The target is a DUF3263 domain-containing protein from Actinomycetota.

Target sequence: MTGGVLAYCFQKDEDQRVELTERDREILEFERSWWTVDVPKDQQIQEKFNLSVTRYHQILVELLDMPAAAIYDPLVIRRLQRQRDRRRQARLDAMAEETTTSTASTGEDK

Starting minibinder sequence: SDERAIRRLSRQLRRLSRSVAVAAIARGFSKEEIENALGDILDYIEASAARQIGDPRLLARFKRYVRRYLRSVYRYILSQ

Predicted starting complex, target first:
């Protein structure tokens, strides 16, 4: 019984993506320096990776939680994680503000 | 107003950029560290601008200004 649970846990970890592809590394390098080039980011993404912006961001979201990515470029990963956290906090703050405004608007017949 | 927001954010951009530039030169930041530090300023200022500037054309123009300013700072630090 105990060995079965541990085997399941190790099996699940084995199935997860653990290594970066060459493209994954290129994406992280791009995220560090895209802004140094005077071309819109979305255009650079399409030209450099031949990916839709939507697919690119799906890949990026996966990379942010991979240990290999944080080892490869800890500074860019930390920055992108802080950006995600700021967006989450801003959404939570906006929801709290909207709830207060909606309550006040309802109370004032707005 | 959008104009007051732009003035506030521009002052903040300059203050943060000066702070990074002074530290980068004094402590010898690598190119990658400079890119990430200024990129962090970019992300922060553009996110703040998106919340404070209502007119989308002014917002787009301000974002272009921020990037041009930070590219200037980047080149300046690397030239030292």

Every structure here is predicted, and every binding outcome is inferred from those structures rather than measured.

The first candidate carries N36Q in the binder's second helix, where Asn36 rests against the target's Arg32 and Leu75. Predicted affinity following N36Q turns out much lower. The model finds no reliable placement for the binder. Glutamine keeps the amide but adds a methylene, so the site may have little room for extra length. The starting design remains the parent sequence.

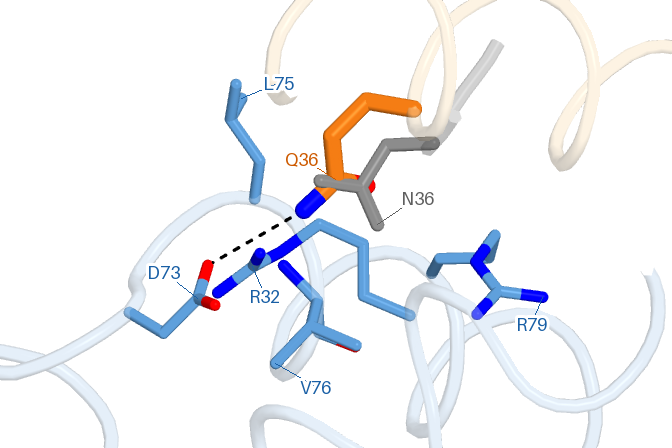
N36Q is shown with the old side chain in gray, the new one in orange, and target Arg32, Asp73, Leu75, Val76 and Arg79 in blue. Here and below, any dashes link polar atoms that lie close in one sampled model; some don't hold up in repeat predictions, and the text doesn't count them.

Farther along helix 2, A47Q replaces an alanine that has no lasting contact with the target. When A47Q is introduced, the modelled complex is much tighter. Gln47 hydrogen-bonds to target Arg86 and to the backbone of target Gln83, while binder Asn36 gains a hydrogen bond to target Arg79. The longer polar side chain probably reaches partners that a methyl group cannot. This candidate becomes the parent sequence.

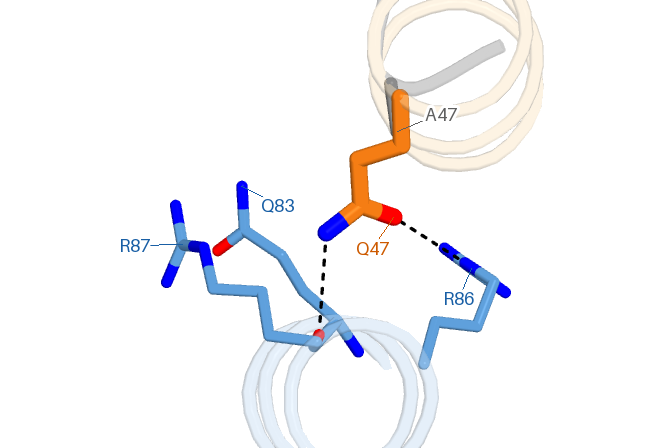
A47Q is shown with target Gln83, Arg86 and Arg87.

The next candidate combines E35D, N36H and Q47H. Binder Glu35 forms a salt bridge with target Arg32, Asn36 contacts target Arg32, Leu75 and Arg79, and Gln47 bonds to target Gln83 and Arg86. For this combination, the model expects binding to fall sharply. No dependable bound arrangement emerges. A shorter acid and rigid rings could each disturb polar contacts, but their effects cannot be separated, and none is kept.

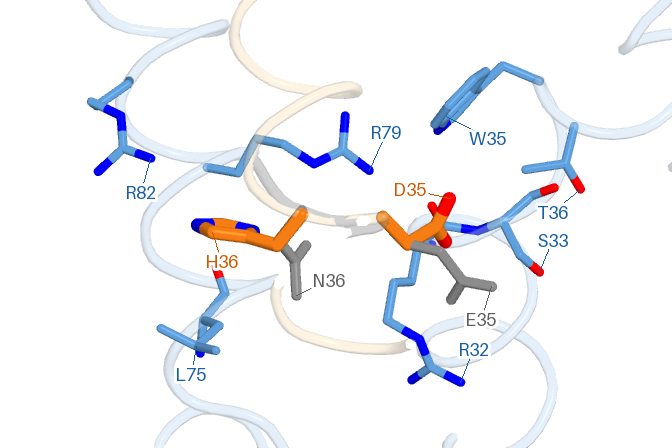
N36H and E35D are overlaid on the parent's pose, with target Arg32, Ser33, Trp35, Thr36, Leu75, Arg79 and Arg82.

In helix 3, R71M replaces an arginine that lies against target Trp35, Thr36 and Asp38, forms a salt bridge with that aspartate, and hydrogen-bonds to the target backbone at Trp35 and Val37. In the prediction, the R71M variant looks like a much worse binder than the parent sequence. Met71 still touches Trp35 and Thr36 but loses the polar bonds, which likely explains the drop. New hydrogen bonds from binder Arg67 to the backbone of target Val37 and Val39 do not compensate, so Arg71 stays.

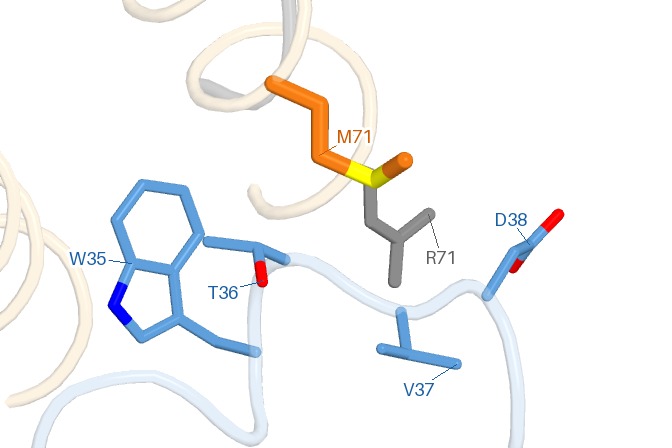
R71M is shown with target Trp35, Thr36, Val37 and Asp38.

L70K changes the neighbouring binder leucine, which packs against target Trp35. Once L70K is made, the binder is expected to grip the target far more loosely than the parent sequence does. The model cannot settle on a complex. Putting a charge where a hydrophobic side chain covered the tryptophan is probably costly, and Leu70 is retained.

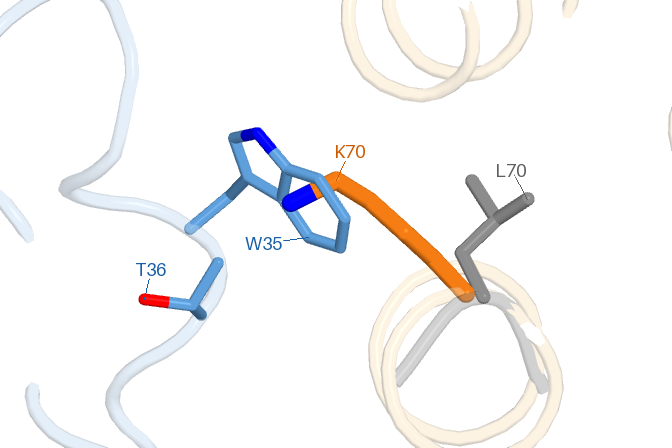
L70K is overlaid on the parent's pose, with target Trp35 and Thr36.

E32D, N36D and R71V come together. Binder Glu32, in helix 2, leans on target Arg32, Asn36 sits among target Arg32, Leu75 and Arg79, and Arg71 holds the target stretch from Trp35 to Asp38. Computed affinity following these mutations turns out much lower. No trustworthy pose remains. Losing Arg71 may be enough, given R71M, but this candidate does not isolate it. All three are discarded.

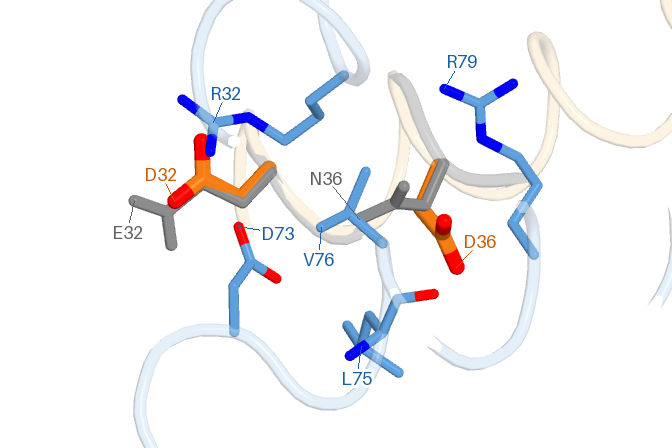
N36D and E32D are overlaid on the parent's pose, with target Arg32, Asp73, Leu75, Val76 and Arg79.

D55S alters a binder loop residue with no persistent target contact. When D55S is introduced, the predicted complex is much weaker. Ser55 makes no steady contact either, yet the binder shifts on the target. The contacts do not explain this result, and Asp55 stays.

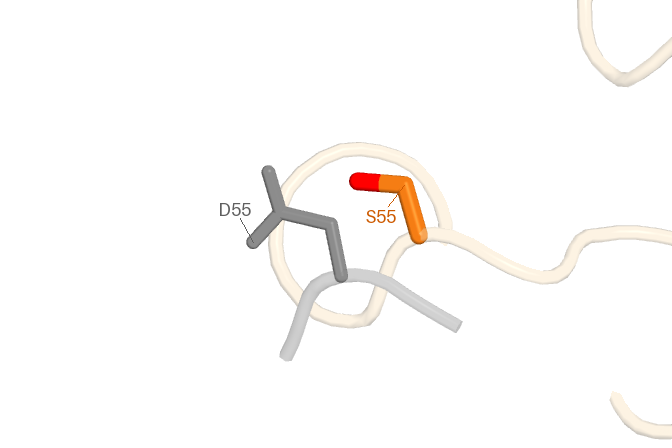
D55S is shown with no target residue near enough to draw.

Another candidate brings E32K, E33Q and G39N to helix 2. Binder Glu32 touches target Arg32, Glu33 grazes target Leu75, and Gly39 just brushes target Trp35 and Arg79. For these mutations, the model expects binding to fall steeply. Lys32 reaches target Asp73 and the backbone of target Tyr72, but puts a positive charge beside Arg32. Gln33 has no steady partner, while Asn39 bonds to Trp35 and the Arg32 backbone. The binder shifts, its Asn36 and Asp40 lose contact with target Arg79, and Asp40 loses a salt bridge to target Arg86. Repulsion and crowding may outweigh the new bonds, and the set is dropped.

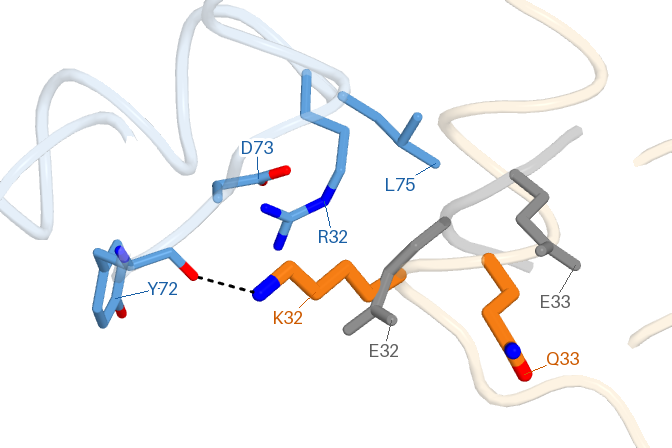
E32K and E33Q are shown with target Arg32, Tyr72, Asp73 and Leu75.

R71S returns to the binder arginine that pairs with target Asp38 and bonds to the nearby backbone. The R71S variant is predicted to be a much worse binder than the parent sequence. Its placement is uncertain. Serine is polar, but it is uncharged and probably too short to reach the same partners, so it is not adopted.

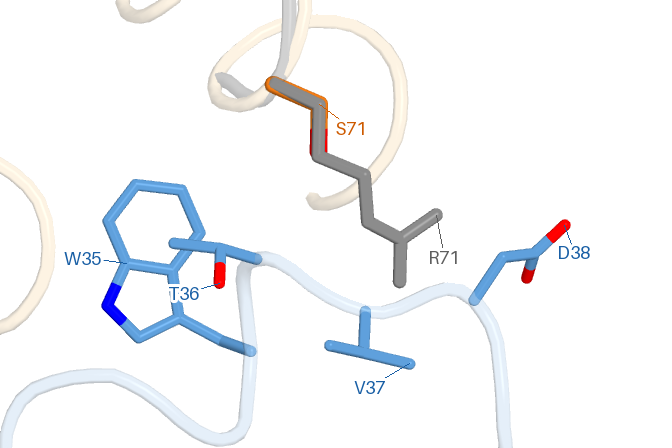
R71S is overlaid on the parent's pose, with target Trp35, Thr36, Val37 and Asp38.

R71D puts an acid in place of that same arginine, the partner of target Trp35 through Asp38. Once R71D is made, the binder is expected to hold the target far more loosely than the parent sequence does. Again no convincing complex forms. Aspartate cannot donate arginine's hydrogen bonds and would likely repel Asp38. The parent sequence stands.

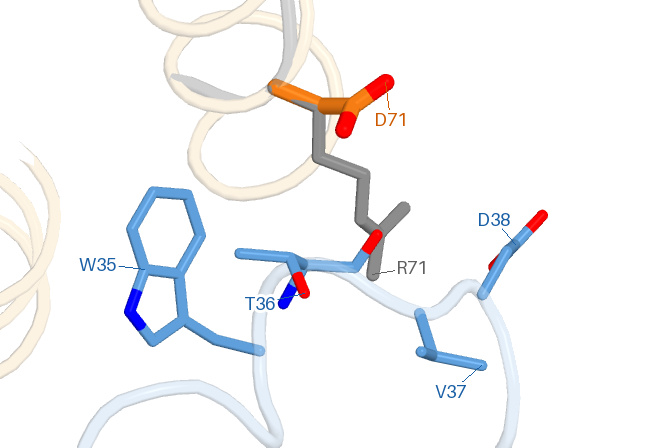
R71D is overlaid on the parent's pose, with target Trp35, Thr36, Val37 and Asp38.

Back in helix 2, Y44I replaces a tyrosine lying against target Arg86. Predicted affinity following Y44I turns out higher. Ile44 keeps that packing, and binder Gln47 gains a hydrogen bond to the Arg86 backbone. The more compact side chain may let the two helices sit together better. Y44I joins A47Q in the parent sequence.

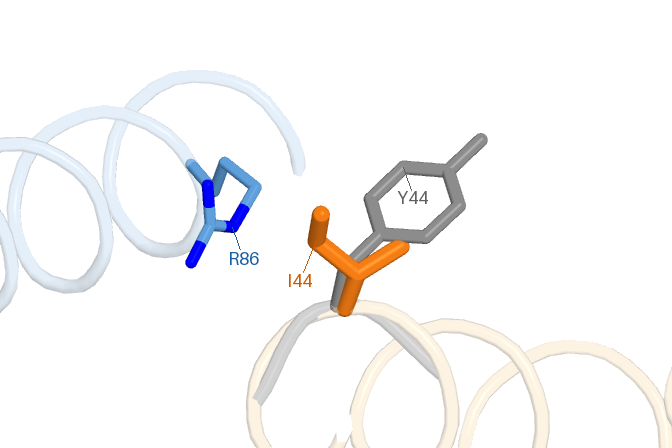
Y44I is shown with target Arg86.

D40E lengthens a binder acid that rests on target Arg79 and forms salt bridges with target Arg82 and Arg86. When D40E is introduced, the modelled complex is much weaker. The binder has no reliable position. Since the charge is unchanged, the extra reach may fit poorly in this particular parent sequence, which keeps Asp40.

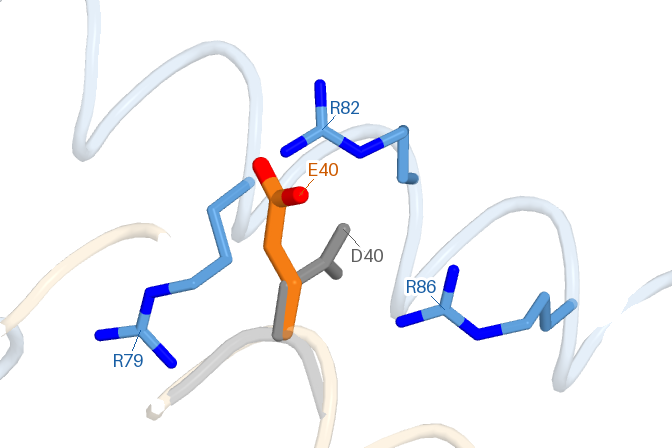
D40E is overlaid on the parent's pose, with target Arg79, Arg82 and Arg86.

G54E adds a side chain to a binder loop glycine that has no regular contact with the target. For G54E, the model expects binding to fall a long way. Glu54 finds no steady partner, and binder Glu33 loses its packing against target Leu75. Glycine may allow a backbone shape that the loop needs, though the contacts do not establish this. Gly54 stays.

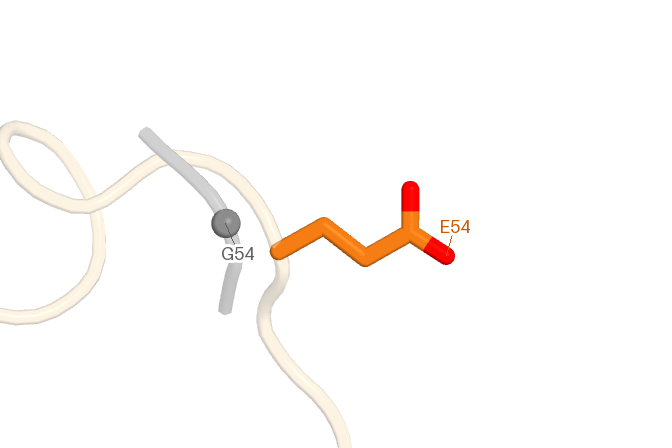
G54E is shown with no target residue near enough to draw.

D40Y puts an aromatic ring where the binder's aspartate meets target Arg79, Arg82 and Arg86. To the model, the D40Y variant looks like a much worse binder than the parent sequence. No clear pose results. Lost charge pairing and added bulk are both plausible causes, and the mutation is set aside.

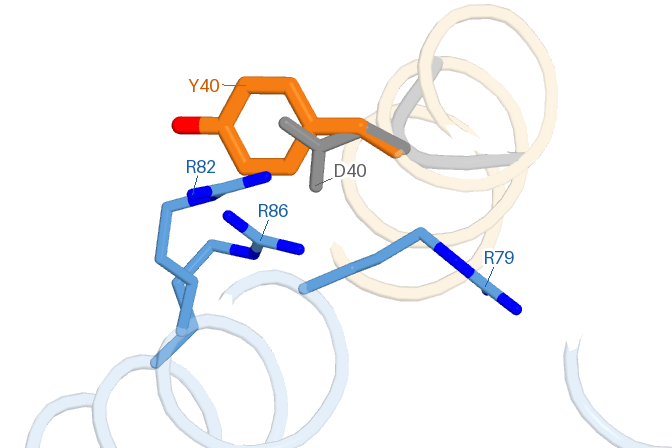
D40Y is overlaid on the parent's pose, with target Arg79, Arg82 and Arg86.

R71M is now tried with Ile44 present, where binder Arg71 still bonds to target Asp38 and the backbone of target Trp35 and Val37. Once R71M is made, the predicted grip is far looser than that of the parent sequence. Met71 again keeps only the packing on target Trp35 and Thr36. Binder Arg68 takes up a salt bridge with Asp38, and binder Arg67 bonds to the target's Val39 backbone. This suggests that a nearby positive charge cannot substitute for the exact placement of Arg71, which is retained.

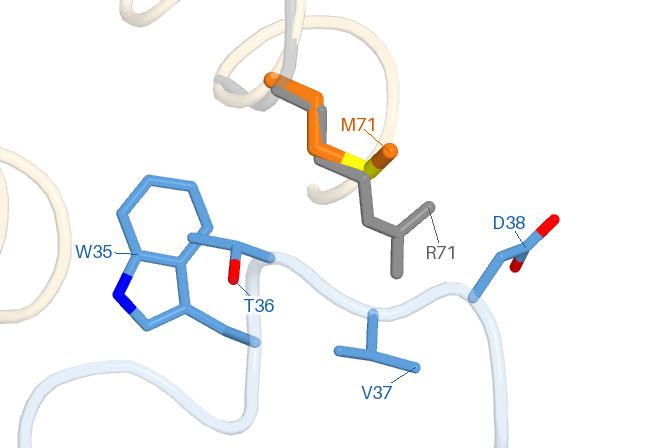
R71M is shown with target Trp35, Thr36, Val37 and Asp38.

D40T exchanges the binder acid facing target Arg79, Arg82 and Arg86 for a small neutral residue. Computed affinity following D40T turns out much lower. The bound arrangement is unresolved. Threonine cannot form salt bridges, which suggests that small size alone is not enough here. The parent sequence is unchanged.

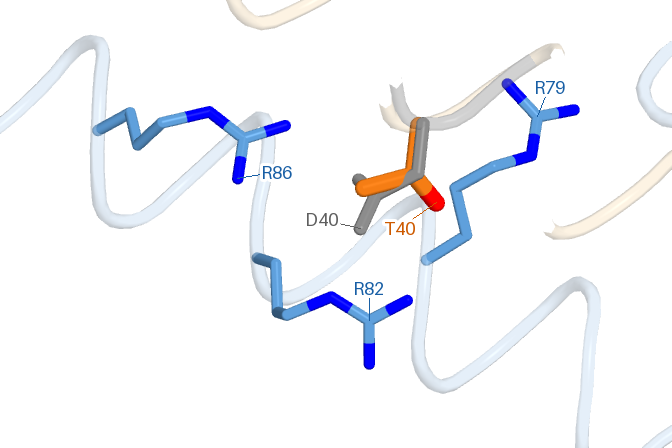
D40T is overlaid on the parent's pose, with target Arg79, Arg82 and Arg86.

The next candidate combines L9F, D40E and R51Y. Binder Leu9, in helix 1, has no stable target contact, Asp40 engages target Arg79, Arg82 and Arg86, and Arg51, in helix 2, only skims target Ala90. When these mutations are introduced, the predicted complex is tighter. Tyr51 packs against Ala90, Glu40 keeps the salt bridges but leaves Arg79, and Phe9 stays off the interface. Elsewhere, binder Glu33 loses target Leu75, and binder Asn36 loses target Val76 and Arg79. Because D40E alone is strongly disfavored, the other mutations apparently offset it or change how it fits. The tyrosine's packing is a plausible contributor, but no candidate separates it from L9F. All three are kept.

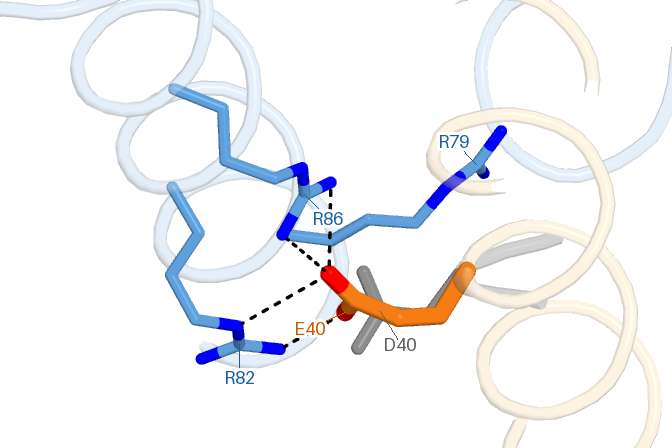
D40E is shown with target Arg79, Arg82 and Arg86.

The best design overall carries L9F, D40E, Y44I, A47Q and R51Y, and is predicted to bind far better than the starting design.

Final sequence: SDERAIRRFSRQLRRLSRSVAVAAIARGFSKEEIENALGEILDIIEQSAAYQIGDPRLLARFKRYVRRYLRSVYRYILSQ

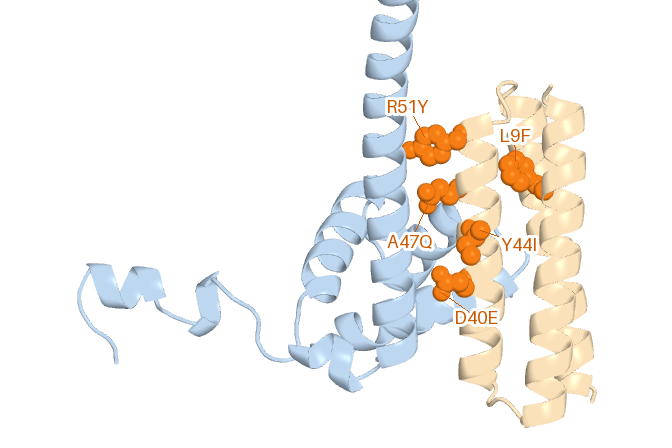
The whole final complex is shown with the target in pale blue, the binder in pale orange, and side chains that differ from the start as orange spheres.

The predictions favor a binder that covers the target's Trp34 and Trp35 and meets its arginines with acids and amides. Binder Leu38, Leu42, Arg67, Leu70 and Tyr74 pack around the tryptophans. Position 71 calls for arginine, which joins packing and backbone hydrogen bonds to a salt bridge with target Asp38.

Along helix 2, the favored design sets Glu32, Glu35 and a compact Asn36 against target Arg32, and acids at positions 40 and 43 against target Arg79, Arg82 and Arg86. Aspartate suits position 40, while glutamate is favored only in the company of Phe9 and Tyr51. Glutamine at 47 gives the largest predicted gain, isoleucine is preferred to tyrosine at 44, and Tyr51 extends the packing to target Ala90.

The predictions argue against replacing binder Arg71, putting lysine at 70, lengthening Asn36 or removing the charge at 40. They also suggest caution with a positive charge beside target Arg32, and with changes to the binder's loop residues Gly54 and Asp55, even though neither makes steady contact with the target.